Side-chain replacements in an antibody Fv directed at an ArsR family regulator

The target was an ArsR family transcriptional regulator from Bacillaceae.

Target sequence: MLKKTTAKSLHPYNQLFKMLNDPNRLRILLYLKNEELCVCNLMSLLDMSQPAVSQQLKKLREASLINMRRQNQWKFYRLNDNFPYLDLLMKILNELPDISHEIDALTADGTRVVCTVMER

Starting Fv, numbered sequentially along each chain: VH: EVQLLESGGGLVQPGGSLRLSCAASGFTFSDFTMSWVRQAPGKGLEWVSSIFAVNGPTYYADSVKGRFTISRDNSKNTLYLQMNSLRAEDTAVYYCAREYESDGVDYGAFGVWGQGTTVTVSS VL: QAVLTQPASLSASPGASASLTCTLRSGVNVGNYFIYWYQQKPGSPPQYLLRYGYGNNKQQGSGVPSRFSGSKDASANAGILLISGLQSEDEADYYCMILLNAQYVFGGGTKLTVL

Predicted structure:
């Protein structure tokens, strides 16, 4: 009884925990908890190259934790509202230190790339 | 314009089966998560099942797991719900729903709804 | 105990405001959930109104008037739908919803009467 339930019911959680078991992916999720961000701002926040950030974003998207949209040349990322275990993810993120001030600092310092659409 | 039209409802005896269909138009069907939500007479809303774009995965309410199967045919722009082992408590209007989208962004949940099709499970 | 509890009915006058509550069960903390809101008029399917999440993470459905807004009351463990400047067409059933452990869960609904 218990062994059947444990083995089968834990697989989705194990996948989630694999995604959280990386400092950069964890920081990405903490930033995206509060707002949608473009790849350029994530590069600045993480101090990482574009290929390195994109690789981590790809993993998070493949695990269905985040969604992406395009607006002209910019890619914007946000948490996936339809992720079935979003409530567990949010419980975990809400227990972690609040790093949203790092986004505010990027904006206040003028180093935040404005990923808005160019006027056509 | 975005349209969802359910069909296949009717009267069925307990233990019986029905297959509901939802014909979609006005959007790229394969890009969207699709869902079934039901409402028993005089009662509130109850989620039944969802199928993610493009061809899954699928998720079910505990009350229907093992009895209902959601599927889609992207070439026909049609969502299906195969309902087996029907019970009196499955009596409801069944709505087809598409996830909400604005400016190319999917916000999830049930953004566009059909008019519903009625299923009555009675002897 | 139901996961989401809504009052069965609420009445308010035209031009006034209505505050609809969606209270989460003990042990289910409102701070961890997007709260979705739906409107249903008699004889019609439900319509998506808005969702409210965390900080700036909120969204209003297309064509939904700005007089509809969402919020949370952490001390009451509740989601709130505020409808200001009530009009007769706002008379409807209102449902809240959350995603809990891979299950979408609706509240029982509130019938809003505009007197």

All structures and binding effects described here were computed rather than measured, and experiments might show otherwise.

1. Carrying light-chain p.Tyr54Arg, the binder was predicted to bind less well than the starting Fv, which remained the working design. Tyr54, in CDR-L2, had rested against Met90 on a target helix, whereas the candidate could not be placed reliably on the target. An aromatic ring makes a good partner for the nonpolar side chain of methionine, and a flexible, charged arginine was probably a poor substitute.

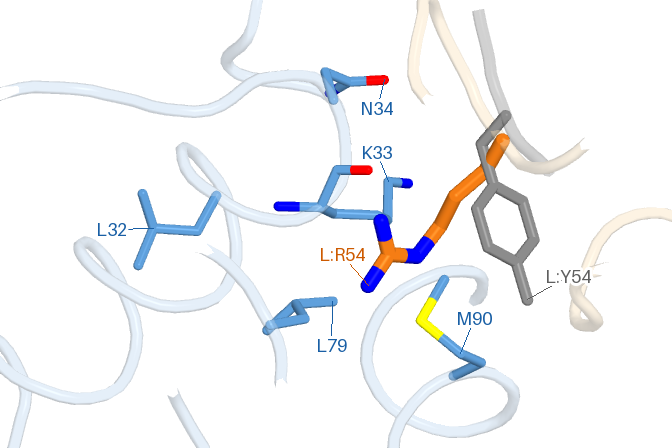
Light-chain p.Tyr54Arg overlaid on the earlier pose, with the old side chain in gray, the new one in orange and target residues, including Lys33 and Met90, in blue. In every panel, a dashed line is a polar contact in that particular model; only those that persist from model to model count as bonds in the text.

2. Predicted binding by the light-chain p.Leu99Lys candidate trailed that of the working design, so leucine was retained. This CDR-L3 residue had lain against Pro84 in a target loop. No dependable complex emerged with lysine, but the likely cost was that of burying a charge against the hydrophobic proline ring.

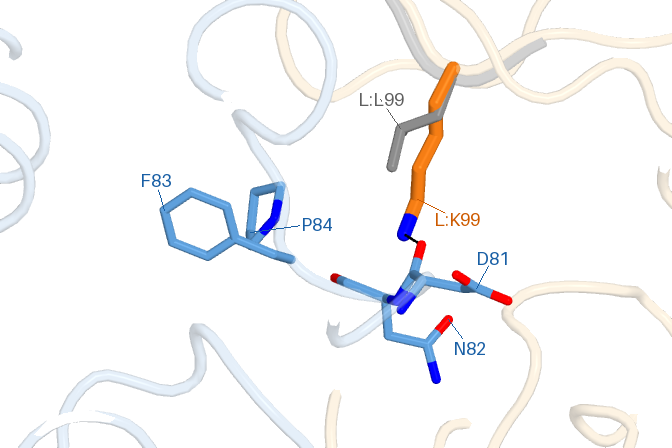
Light-chain p.Leu99Lys beside target Asp81, Asn82, Phe83 and Pro84.

3. The light-chain p.Asn101Arg candidate was dropped, as it was expected to bind more weakly. Asn101, in CDR-L3, had hydrogen-bonded through its backbone to target Asp87. Arginine could in principle keep such a bond, so this contact did not explain the result. The longer side chain may have disturbed the loop, although the modelled pose was too uncertain to tell.

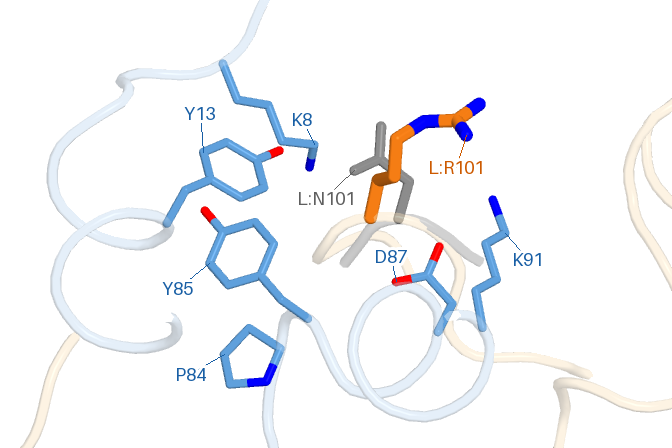
Light-chain p.Asn101Arg with target Tyr13, Tyr85 and Asp87.

4. With light-chain p.Leu99Met and p.Asn101Tyr together, computed affinity went down, and neither replacement was kept. The original residues had supplied packing against target Pro84 and a backbone bond to target Asp87, while their successors could not be positioned with confidence. A more flexible methionine or a bulkier tyrosine might have spoiled the fit of CDR-L3, but their effects could not be separated.

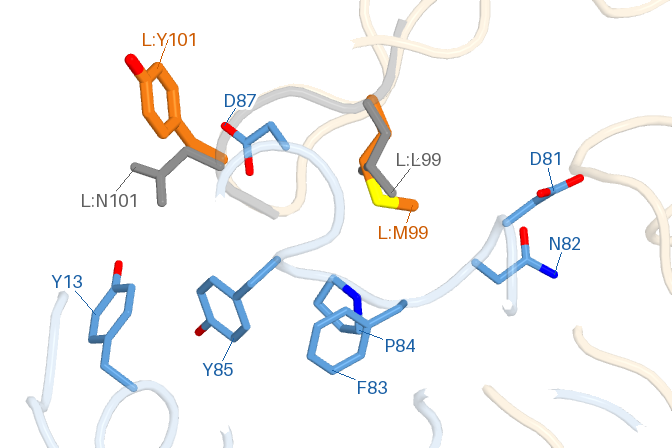
Light-chain p.Leu99Met and p.Asn101Tyr with target Tyr13, Asn82, Pro84 and Asp87.

5. Bearing heavy-chain p.Phe52Ser, the binder was impaired in predicted binding, and the working design stood. Phe52, in CDR-H2, had pressed against target Asn82, and the serine candidate yielded no trustworthy arrangement. Serine was presumably too small to cover the surface that the ring had occupied.

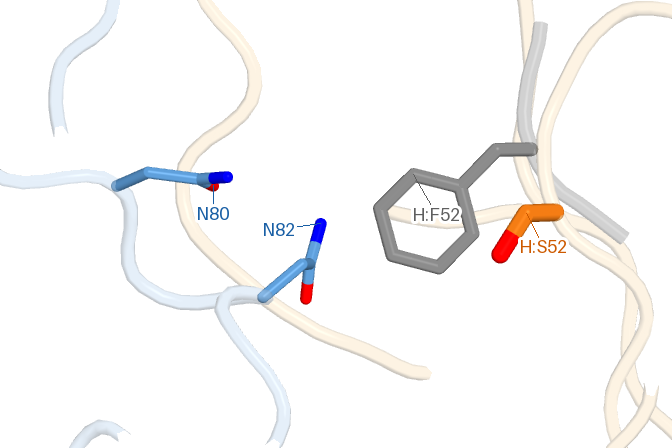
Heavy-chain p.Phe52Ser near target Asn80 and Asn82.

6. Modelled binding by the light-chain p.Asn56Thr candidate fell short of that of the working design, and it was set aside. Asn56, in CDR-L2, had only grazed target Asn34, yet with threonine the binding geometry became uncertain. So marginal a contact did not account for the loss.

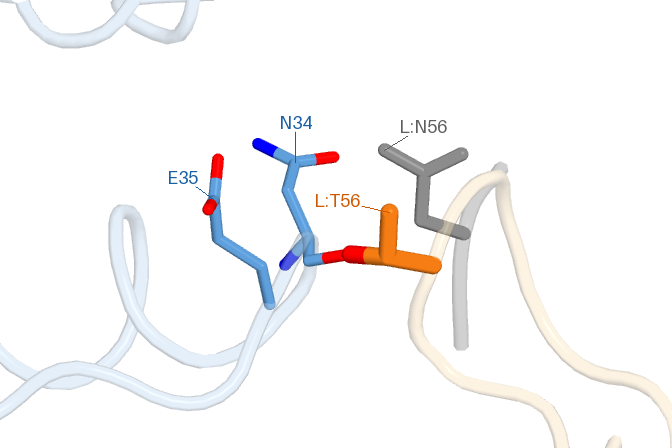
Light-chain p.Asn56Thr near target Asn34 and Glu35.

7. The heavy-chain p.Phe52Tyr candidate was predicted to bind far better and became the working design. Like phenylalanine, tyrosine lay against target Asn82, but it also hydrogen-bonded to the backbone of that residue and extended its packing to target Pro84. The added hydroxyl probably anchored the ring to the target loop, satisfying a polar backbone group without giving up aromatic surface.

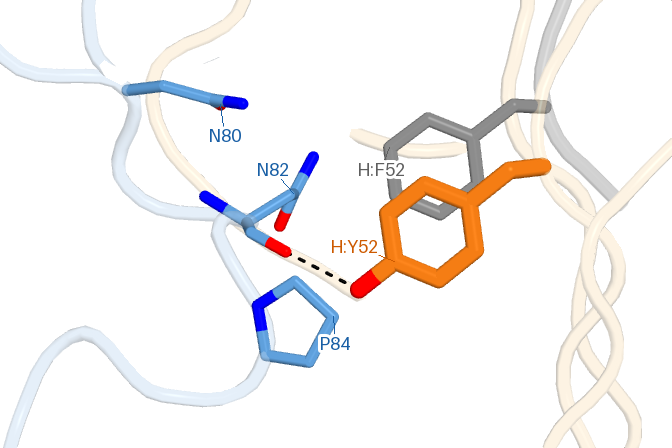
Heavy-chain p.Phe52Tyr with target Asn80, Asn82 and Pro84.

8. With heavy-chain p.Glu99Leu, computed affinity rose, and the replacement was carried forward. Glu99, in CDR-H3, had formed a hydrogen bond with target Asn82, whereas leucine simply packed against it. The backbone bond from heavy-chain Asp106 to target Arg78 was also lost. An improvement despite these losses suggested that stripping water from the charged glutamate had cost more than its bond repaid.

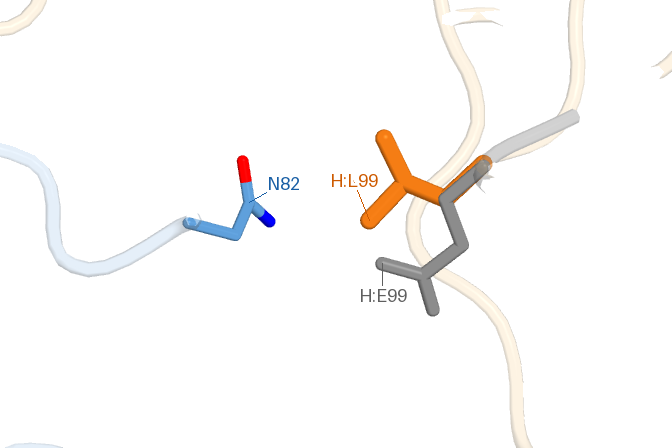
Heavy-chain p.Glu99Leu beside target Asn82.

9. Carrying heavy-chain p.Asp106Thr and light-chain p.Leu100His, the binder improved on the working design in predicted binding and succeeded it. In CDR-H3, Asp106 had brushed target Asn67, and threonine brushed both Asn67 and Asp81. In CDR-L3, position 100 scarcely met target Asp87 before or after. The clearer changes lay elsewhere: the heavy-chain Gly108 backbone gained a hydrogen bond to target Asp81, light-chain Tyr36 bonded to both the backbone and side chain of that aspartate, and light-chain Asn101 lost a bond to target Tyr13. Removing a negative charge may have let the binder settle around Asp81, although neither replacement was examined alone.

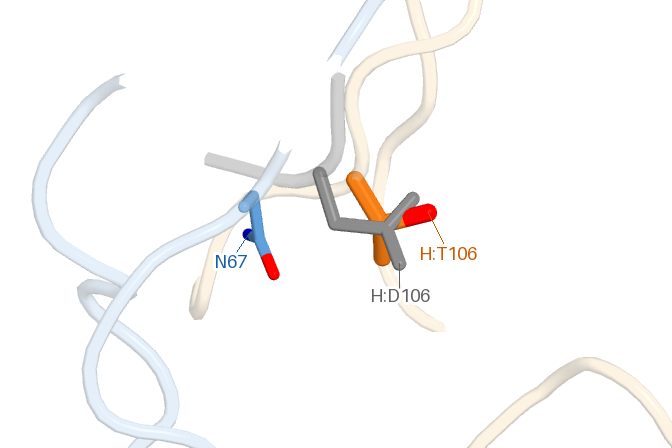
Heavy-chain p.Asp106Thr near target Asn67.

10. Predicted binding by the candidate with light-chain p.Asn32Asp and p.Gly55Lys surpassed that of the working design, and both replacements were adopted. In CDR-L1, Asp32 preserved the packing against target Lys91 and the hydrogen bond to target Asn94, but not the contact that asparagine had made with target Met90. In CDR-L2, Gly55 had lightly touched target Asn34, while lysine found no lasting partner. Longer-range attraction, of the aspartate to Lys91 or of the lysine to acidic target residues, was plausible, but the contacts themselves did not explain the gain.

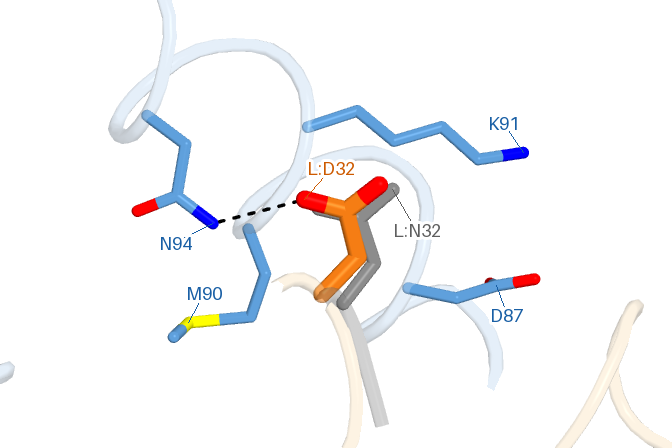
Light-chain p.Asn32Asp with target Asp87, Met90, Lys91 and Asn94.

11. The heavy-chain p.Tyr52Arg candidate was rejected, with far weaker predicted binding than the working design. Tyrosine had bonded to the backbone of target Asn82 and packed against Asn82 and Pro84, whereas arginine gave no credible pose. Since arginine is also large and can donate hydrogen bonds, the site appeared to require an aromatic ring, in keeping with the earlier serine result.

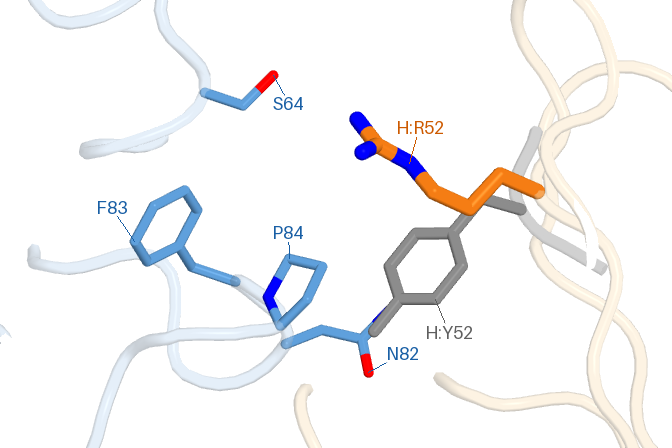
Heavy-chain p.Tyr52Arg overlaid on the earlier pose, with target Ser64, Asn82, Phe83 and Pro84.

12. With light-chain p.Tyr54Phe and p.His100Arg, computed affinity stayed about level, and the working design was left as it was. Phenylalanine lay against target Lys33 and Met90 just as tyrosine had, and arginine, like histidine, only skimmed target Asp87. Unless opposing effects had cancelled, the ring at position 54 mattered more than its hydroxyl.

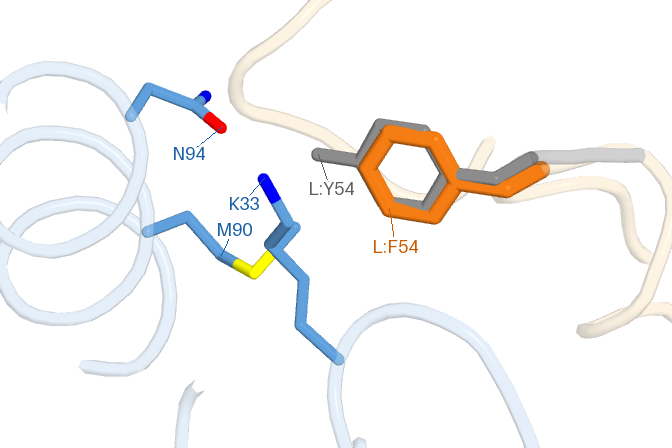
Light-chain p.Tyr54Phe with target Lys33, Met90 and Asn94.

13. Bearing light-chain p.Asp32Asn and p.His100Arg, the binder was essentially unchanged in predicted binding, and neither replacement was taken up. Asparagine matched aspartate in packing against target Lys91 and bonding to target Asn94, while position 100 remained at the fringe of target Asp87. The charge at position 32 thus seemed dispensable. This hinted that light-chain Lys55 had contributed to the gain of the tenth candidate, although no comparison isolated it.

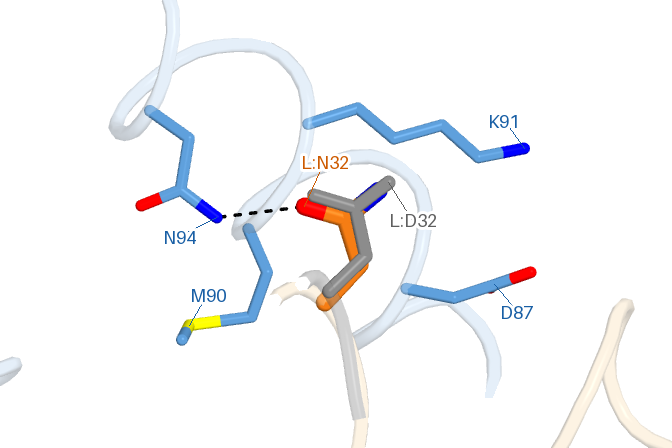
Light-chain p.Asp32Asn with target Asp87, Met90, Lys91 and Asn94.

14. Modelled binding by the heavy-chain p.Asp31Ser candidate resembled that of the working design, which was retained. Neither residue at this CDR-H1 position held a persistent contact with the target, which probably explained why the change in size and charge mattered so little.

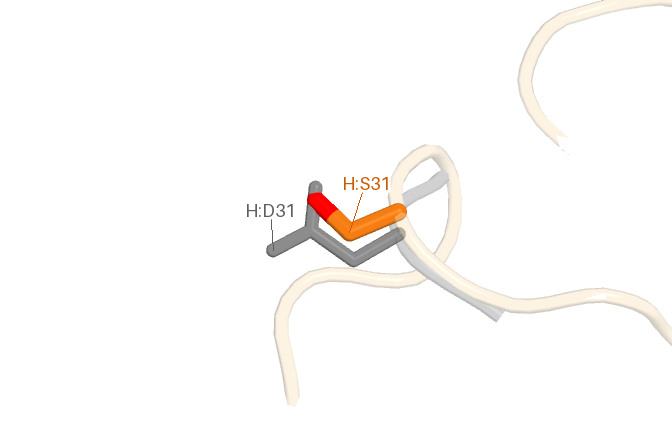
Heavy-chain p.Asp31Ser, with no target residue near enough to be drawn.

The best design of the series was the tenth candidate, which had a confidently modelled interface and was predicted to bind far better than the starting Fv. It combined heavy-chain p.Phe52Tyr, p.Glu99Leu and p.Asp106Thr with light-chain p.Asn32Asp, p.Gly55Lys and p.Leu100His.

Final sequence: VH: EVQLLESGGGLVQPGGSLRLSCAASGFTFSDFTMSWVRQAPGKGLEWVSSIYAVNGPTYYADSVKGRFTISRDNSKNTLYLQMNSLRAEDTAVYYCARLYESDGVTYGAFGVWGQGTTVTVSS VL: QAVLTQPASLSASPGASASLTCTLRSGVNVGDYFIYWYQQKPGSPPQYLLRYGYKNNKQQGSGVPSRFSGSKDASANAGILLISGLQSEDEADYYCMILHNAQYVFGGGTKLTVL

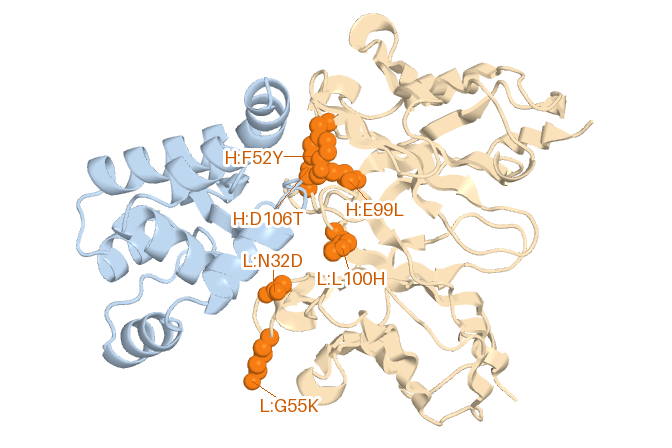
The whole final complex, with the target in pale blue, the binder in pale orange and the side chains that differ from the start as orange spheres.

Overall, the predictions favored a binder that enclosed the target loop from Asp81 to Tyr85. Around target Asn82 and Pro84, they preferred an aromatic ring at heavy-chain position 52, best of all a tyrosine bonded to the target backbone, and leucine at position 99 of both chains. Target Asp81 was met by polar partners, through a salt bridge with light-chain Arg51 and hydrogen bonds from light-chain Tyr36 and the heavy-chain Gly108 backbone. Heavy-chain Val105 and Tyr107 covered target Arg78, although neither they nor the Asp81 partners were varied.

Along the target helix from Asp87 to Asn94, the models favored tyrosine or phenylalanine at light-chain position 54, a hydrogen-bonding asparagine or aspartate at light-chain position 32, and the original asparagine at light-chain position 101. Light-chain position 100 and heavy-chain position 31 appeared tolerant, but a faint contact did not guarantee tolerance, as light-chain Asn56 showed. The predictions argued against removing the ring at heavy-chain position 52, placing glutamate at heavy-chain position 99, and introducing long, positively charged side chains at heavy-chain position 52 or light-chain positions 54, 99 and 101.